Student: Which surface of the target does this binder cover? The target is a TonB C-terminal domain-containing protein from Chitinophagaceae, and the minibinder has 67 residues.

Target sequence: MKTSTLLAALLLIFNLSTFARSSSEDKPVAAPKAALVAPAYRGGDRAHNAFRMEILNKMIRAAVQQQLPAGSYNVVLRFDVDSRGNVSNVQASSGNGFGLEEKAIELFRKSARWTPAQKGGQSIKASHSEHFRFEVM

Starting binder: MKLKKVKAINQDTDKIIDIIISEDGTVIYHPDLNLRLSRTIRLSSGSVFYILKDESGDHYLVFKEAD

Structure prediction before any mutation:
Amino acid sequence: MKTSTLLAALLLIFNLSTFARSSSEDKPVAAPKAALVAPAYRGGDRAHNAFRMEILNKMIRAAVQQQLPAGSYNVVLRFDVDSRGNVSNVQASSGNGFGLEEKAIELFRKSARWTPAQKGGQSIKASHSEHFRFEVM
Amino acid sequence: MKLKKVKAINQDTDKIIDIIISEDGTVIYHPDLNLRLSRTIRLSSGSVFYILKDESGDHYLVFKEAD
């Protein structure tokens, strides 16, 4: 163990004398942690995956008559989740064509099952994205 | 060759039928319909949609979950 490590530990203890009894601090720092928690679909990963599969199913059903060319498709939506979990401003950031983006937006706008983003324990409005990937063969 | 009984959904009528299909979607049987594989759509999860077509031009969707 290096002596510098011991000195750092000693300074920490000395600077935080009676840390559990920090009576010298009149007010604790109430600032929440700066970490941002992204919006999440309500009901956890299982519910989120079921939701994504429902969108994919309906999106592919709507495109069946288009006879999509072989290739890789990545439909990307961006949207806002407000502090109450409501979805707004649903827009495509992809351009696969064949009506895929338009259909995905239509289906996604009916989604109201999001937990808002959190910052320091506070619900906040934040942007989020969803990806719908598939390959046609 | 492994064959499974699965549900197929008519995309024009929403009617659900039972069919027998091979793991890769290349062998398809129904007692009354002549179904052919038209498209295969693979999801990133490994799950697959098979789009089948009958002699009248109706499309059927089969979902095969990855495992």

Tutor: It covers a target helix running through Met53, Ile60, Arg61 and Val64, a loop at Gln67 and Leu68, and a strand from Arg133 to Met137. The binder's fourth strand pairs with that strand through backbone hydrogen bonds, while side chains from its sheet and a nearby loop meet the helix. All the structures and binding outcomes here are computed, and none is measured.

Student: Could mutating the binder's isoleucine 41 to methionine strengthen binding?

Tutor: No, it is predicted to weaken it. Ile41, on the fourth strand, rests against the target's Ile60 and Phe134, between helix and strand. With methionine, the model cannot place the binder reliably, so there are no new contacts to compare. Perhaps a long, flexible chain fits this spot less well than a branched one.

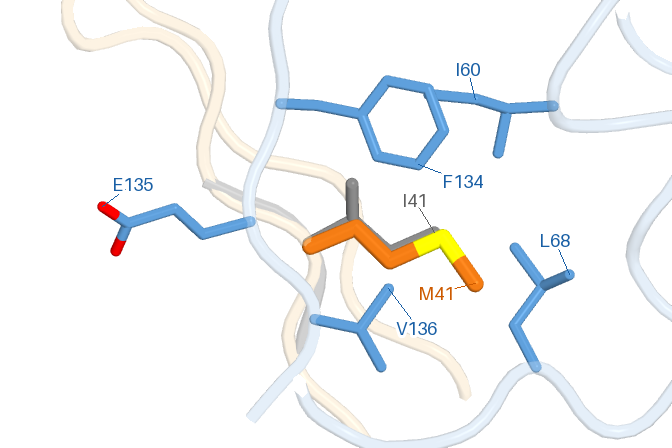
Isoleucine 41 to methionine near the target's Ile60, Phe134 and Val136, with the old side chain gray, the new one orange and target residues blue. Throughout, dashed lines are the polar contacts of just the one model drawn; some don't hold up in repeat predictions, and the text doesn't count them.

Student: Quick question: does threonine 40 to isoleucine make it bind better?

Tutor: No, predicted binding stays about the same. Either residue lies against the target's Met137 and shares a backbone hydrogen bond with it. That bond doesn't need threonine's hydroxyl, which may explain the indifference.

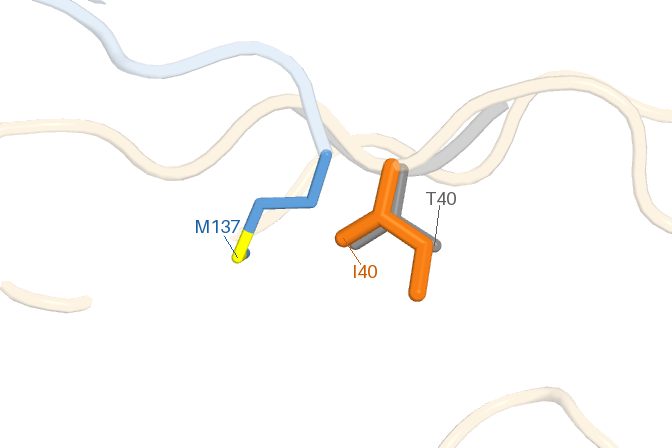
Threonine 40 to isoleucine beside the target's Met137.

Student: Good or bad for binding: threonine 40 to valine?

Tutor: Neither, according to the prediction. Valine is shaped much like threonine, and it keeps both the backbone bond and the contact with the target's Met137. The starting binder remains the best design so far.

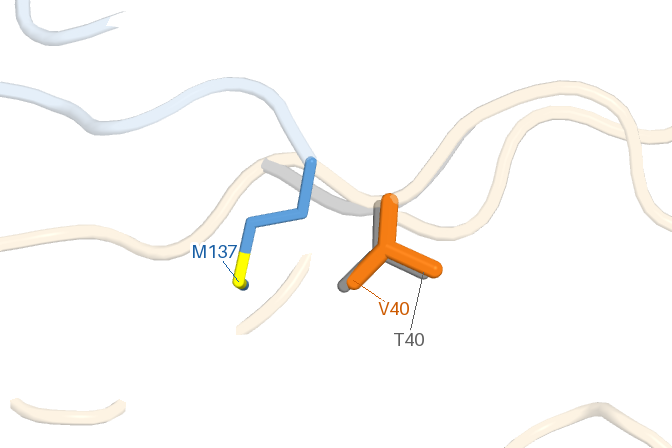
Threonine 40 to valine beside the target's Met137.

Student: Is binding better after arginine 39 to tyrosine, or not?

Tutor: Not better; it is modelled as roughly unchanged. Arg39, also on the fourth strand, hydrogen-bonds to the backbone of the target's Leu68. Tyrosine bonds to the backbone of Val64 instead and leans on Gln67 and Val136. It looks like an even trade, and arginine stays.

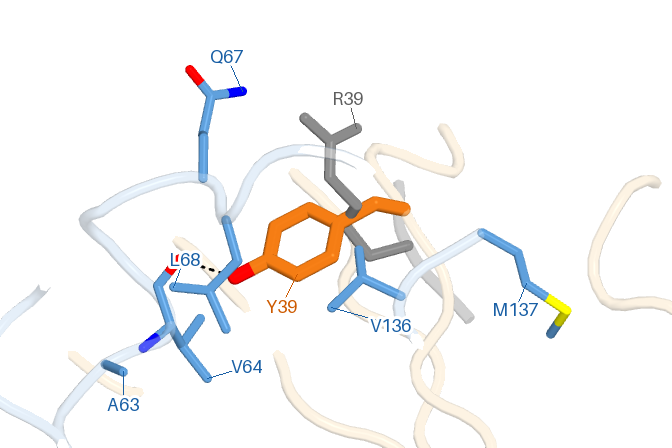
Arginine 39 to tyrosine among the target's Val64, Gln67, Leu68 and Val136.

Student: How does histidine 59 to phenylalanine change affinity for the target?

Tutor: It is predicted to raise it, making this mutant the best design so far. His59, on the sixth strand, touches the target's Val64. Phenylalanine keeps that contact and extends it to Gln65. A nonpolar ring plausibly covers the greasy valine better than a polar one does.

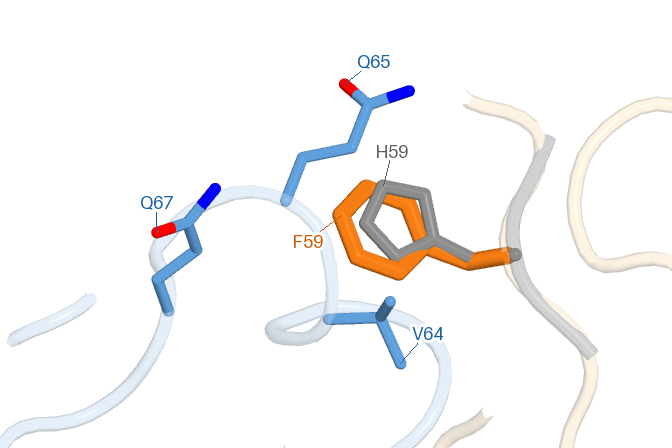
Histidine 59 to phenylalanine near the target's Val64, Gln65 and Gln67.

Student: True or false: serine 44 to glutamine, together with phenylalanine 59 to methionine, would boost affinity.

Tutor: False; predicted affinity goes down. In the loop after the fourth strand, Gln44 settles against the target's Arg133, which serine only grazes. Met59 still meets Val64 and Gln65, but the binder's Gln11 loses its contact with Val64. Giving up the flat ring may be costly, though the two mutations can't be separated.

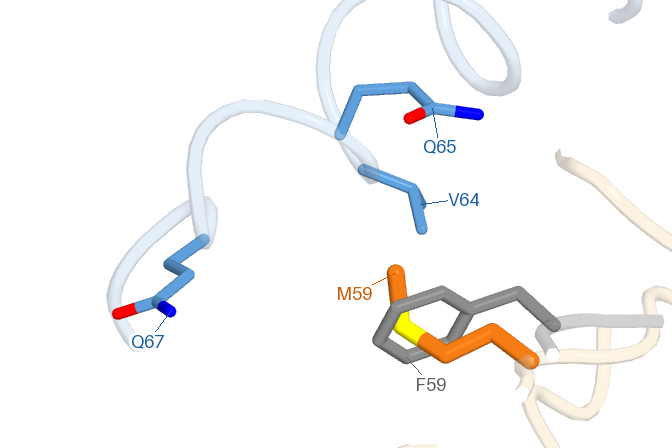
Phenylalanine 59 to methionine near the target's Val64, Gln65 and Gln67.

Student: Could glutamine 11 to asparagine, with threonine 40 to isoleucine, improve binding?

Tutor: Yes, the predicted gain is large, and this becomes the best design so far. Gln11, in a loop, hydrogen-bonds to the target's Arg61 and touches Val64. Asn11 keeps these interactions and adds bonds involving its own backbone and that of Arg61. The binder's Leu61 also reaches Val64 now.

Ile40 makes the same contacts as threonine and changes little on its own, so asparagine is the likelier cause. Its shorter amide may let the loop sit snugly against the helix.

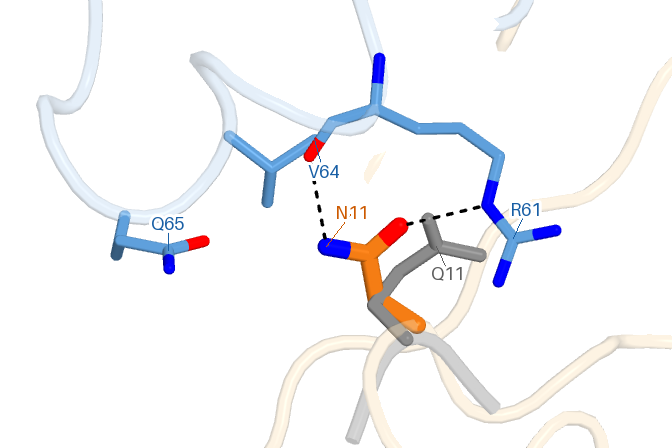
Glutamine 11 to asparagine near the target's Arg61, Val64 and Gln65.

Student: Does phenylalanine 49 to tyrosine make the binder hold on better?

Tutor: No, computed binding stays about level. On the fifth strand, either ring lies against the target's Asn57 and Ile60. Tyrosine adds a hydrogen bond to Asn57, and the binder's Ser44 gains contact and a backbone bond with Arg133. New hydrogen bonds often just replace bonds to water, which may be why nothing is gained. Phe49 stays for now.

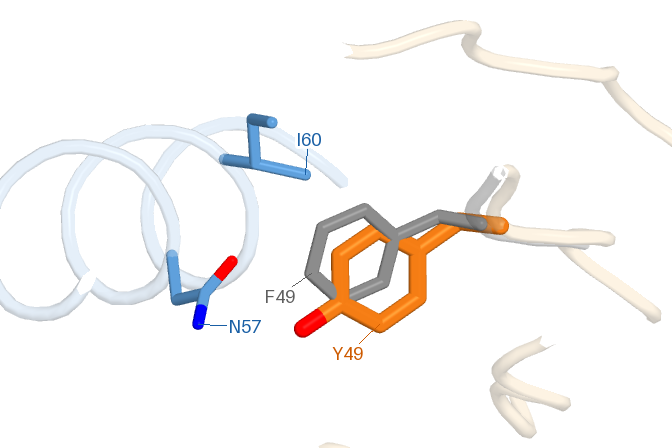
Phenylalanine 49 to tyrosine beside the target's Asn57 and Ile60.

Student: Good or bad: asparagine 11 to serine, isoleucine 40 to phenylalanine and arginine 42 to glutamine?

Tutor: Bad, with a large predicted loss. Ser11 hardly reaches the target's Arg61, and asparagine's hydrogen bonds disappear. Phe40 and Gln42 preserve the backbone pairing with the target's Met137 and Glu135, while the binder's Arg39 and Phe59 lose hold of Gln67. Serine being too short is a reasonable suspicion, but it isn't tested alone.

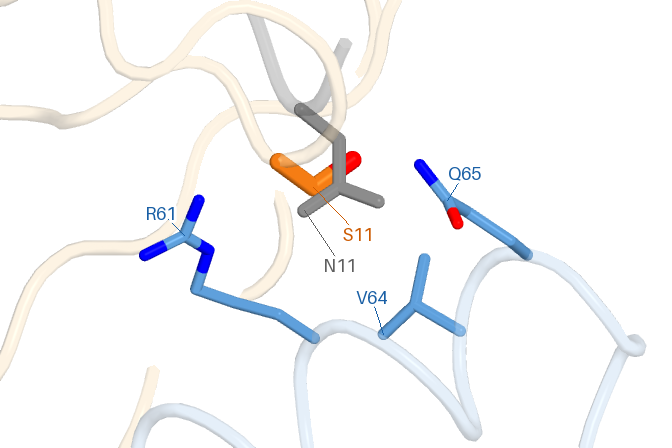
Asparagine 11 to serine near the target's Arg61, Val64 and Gln65.

Student: Is binding any better after aspartate 58 to lysine?

Tutor: No, it is expected to stay much the same. Position 58 is on the sixth strand, next to Phe59, but neither side chain makes lasting contact with the target. That is presumably why reversing the charge matters so little.

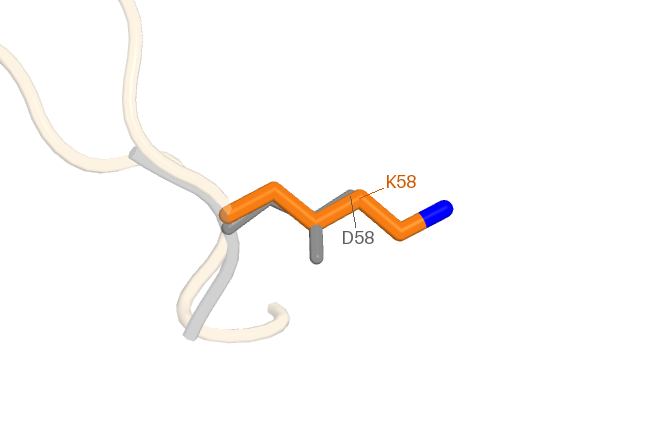
Aspartate 58 to lysine, with no target residue close enough to be drawn.

Student: How do asparagine 11 to tyrosine, aspartate 12 to alanine and serine 38 to isoleucine change affinity?

Tutor: They lower it sharply in the prediction. Tyr11 still touches the target's Arg61 and bonds to it through its own backbone, but loses asparagine's other hydrogen bonds and the Val64 contact. Ala12 and Ile38 give up faint contacts with Arg61 and Gln67, respectively. The binder's Arg39 also lets go of Gln67, and Phe59 of Gln65. A bulky ring may not fit where the small amide does, though the other mutations could contribute.

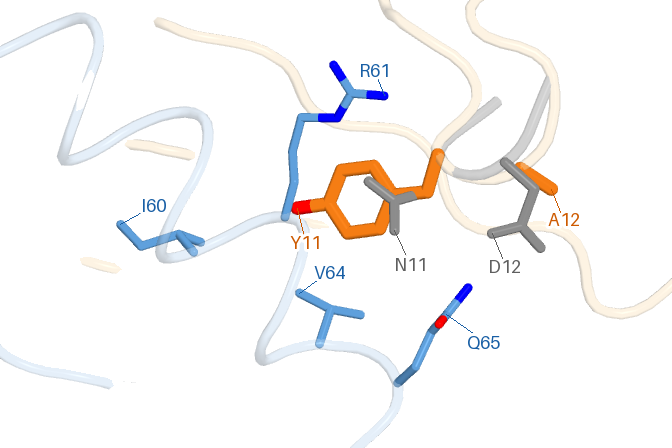
Asparagine 11 to tyrosine and aspartate 12 to alanine near the target's Arg61, Val64 and Gln65.

Student: True or false: asparagine 10 to glycine, isoleucine 41 to valine and leucine 61 to glycine would raise affinity.

Tutor: False; predicted affinity falls steeply. Beforehand, the backbone of the binder's Asn10 bonds to the target's Arg61, Ile41 nestles against Ile60, Phe134 and Val136, and the binder's Leu61 covers the target's Arg61 and Val64. The mutant has no trustworthy bound arrangement. Smaller side chains could leave gaps, and glycines could loosen the sheet, but no single mutation can be blamed.

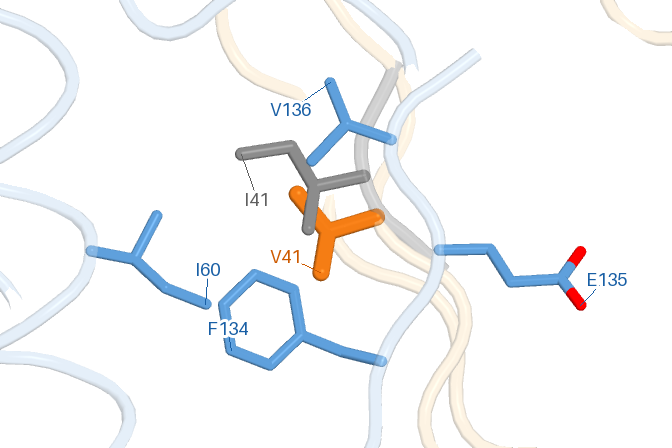
Isoleucine 41 to valine near the target's Ile60, Phe134 and Val136.

Student: Could leucine 3 to glutamate, with isoleucine 19 to valine, tighten binding?

Tutor: No, modelled binding stays roughly level. These positions, on the first and second strands, have no persistent contact with the target before or after. The best design so far is still the one with Asn11, Ile40 and Phe59.

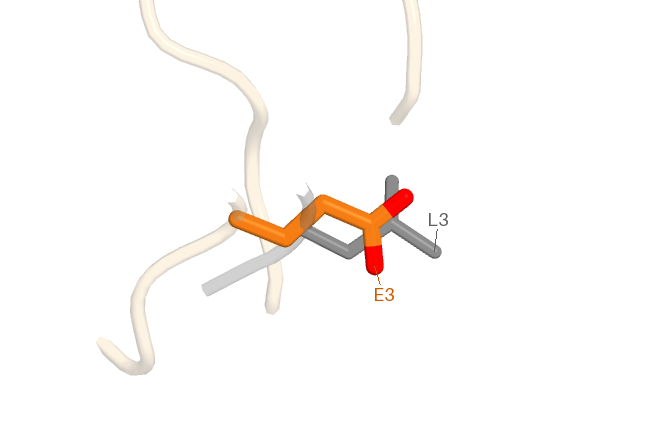
Leucine 3 to glutamate, with no target residue near enough to be drawn.

Student: Do isoleucine 20 to threonine, serine 45 to aspartate and phenylalanine 49 to tyrosine make it bind better?

Tutor: Yes, predicted binding goes up, and all three join the best design so far. In its loop, Asp45 rests on the target's Met53, which serine only brushes. Tyr49 again hydrogen-bonds to Asn57, the binder's Ser44 again pairs with Arg133, and its Leu43 now reaches Ile60. Position 20, on the second strand, stays out of contact.

Since tyrosine alone makes little difference, the gain seems to need at least one of the other mutations. The contacts don't settle which.

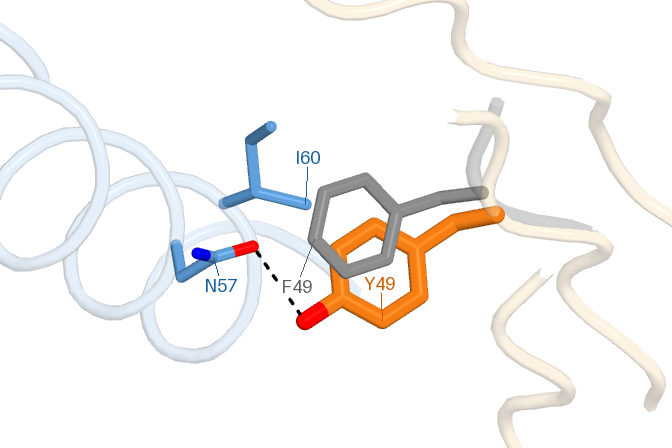
Phenylalanine 49 to tyrosine next to the target's Asn57 and Ile60.

Student: Good or bad: isoleucine 9 to leucine, aspartate 45 to phenylalanine and lysine 53 to arginine?

Tutor: Bad, by the prediction. Leu9 makes firmer contact with the target's Arg61, and the binder's position 53 only skims Gln67 either way. Phe45 leaves the target's Met53 for its Asn49. The binder's Ser44 loses its pairing with Arg133, and Ile41 loses Val136. The large ring may pull the loop out of place, although its effect isn't isolated.

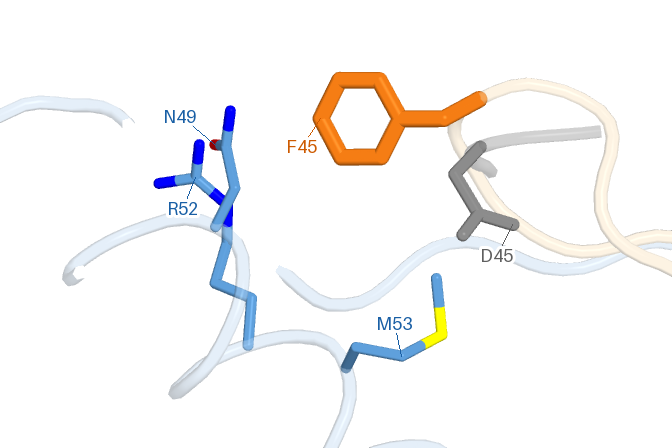
Aspartate 45 to phenylalanine near the target's Asn49, Arg52 and Met53.

Student: Is binding better after leucine 61 to phenylalanine, or not?

Tutor: Not better; it is predicted to be worse. On the sixth strand, the ring keeps leucine's contacts with the target's Arg61 and Val64 and adds Ile60. But the binder's Asn11 loses Val64, and Leu43 loses Leu56 and Ile60. The extra bulk seems to prop the surfaces apart, so one new contact comes at the neighbours' expense.

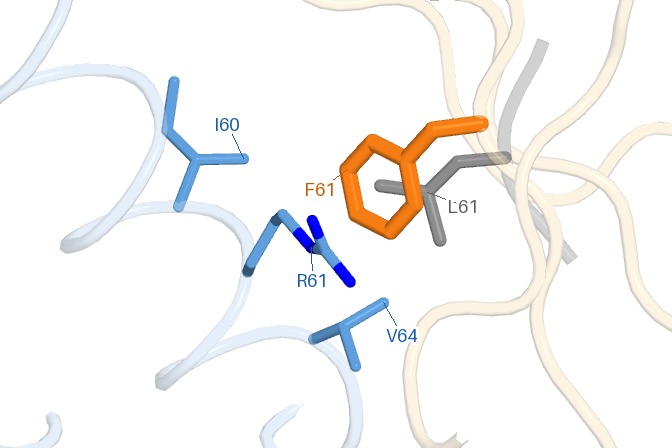
Leucine 61 to phenylalanine against the target's Ile60, Arg61 and Val64.

Student: How does arginine 39 to valine, with arginine 42 to asparagine, change affinity?

Tutor: The prediction is that it drops. Arg39 hydrogen-bonds to the backbone of the target's Gln67 and Leu68 and lies against Gln67 and Val136; valine retains only Val136. Asn42 keeps the backbone bond to the target's Glu135 but loses arginine's salt bridge to it and the contact with Met137. Both substitutions give up reach and charge, and either could be responsible.

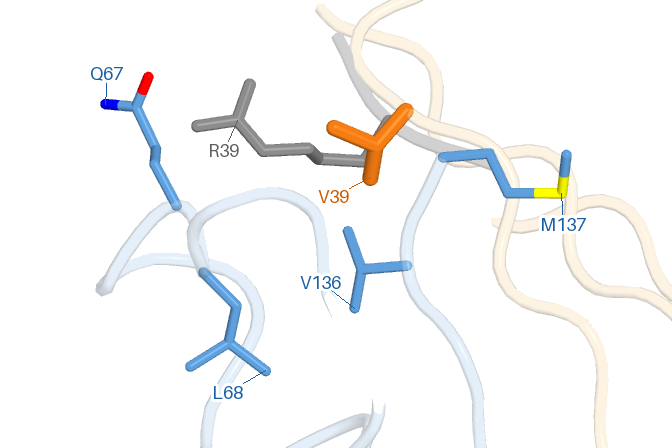
Arginine 39 to valine near the target's Gln67, Leu68, Val136 and Met137.

Student: Which design comes out best overall?

Tutor: The one carrying Asn11, Thr20, Ile40, Asp45, Tyr49 and Phe59. It is predicted to bind far better than the starting binder, and its interface is modelled with confidence.

Final binder: MKLKKVKAINNDTDKIIDITISEDGTVIYHPDLNLRLSRIIRLSDGSVYYILKDESGDFYLVFKEAD

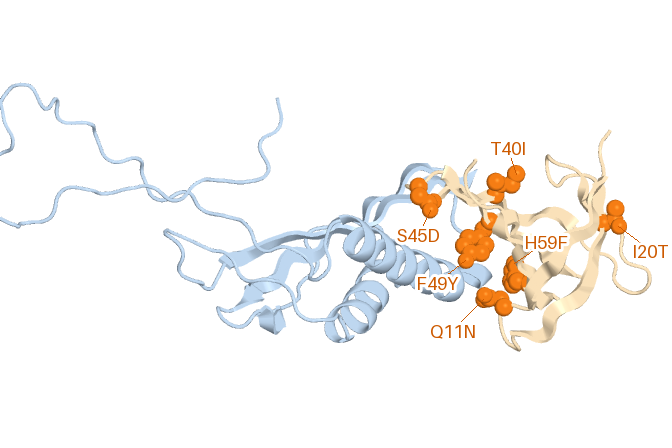
The whole final complex, with the target pale blue, the binder pale orange and the side chains that differ from the start as orange spheres.

Student: So what does this target want from a binder?

Tutor: The predictions favor a strand that pairs with the target's Arg133, Glu135 and Met137, through binder positions 44, 42 and 40. Position 40 accepts threonine, valine or isoleucine. Arginine at 42 offers Glu135 a salt bridge, and position 39 seems to suit a long hydrogen-bond donor, either arginine or tyrosine.

Along the target's helix, they favor well-fitted nonpolar side chains: the binder's Ile41 and Leu43 around Ile60, and its Ile51, Phe59 and Leu61 over Val64. Position 49 takes either aromatic ring tried, and Asp45 belongs to a favorable combination. The target's Arg61 is best served by a short amide at binder position 11, alongside the salt bridge from the binder's Asp14.

They argue against methionine at 41 and phenylalanine at 61. Less certainly, since these mutations come in groups, they disfavor serine or tyrosine at 11, methionine at 59, phenylalanine at 45, glycines in the sheet, and shortening both arginines at 39 and 42.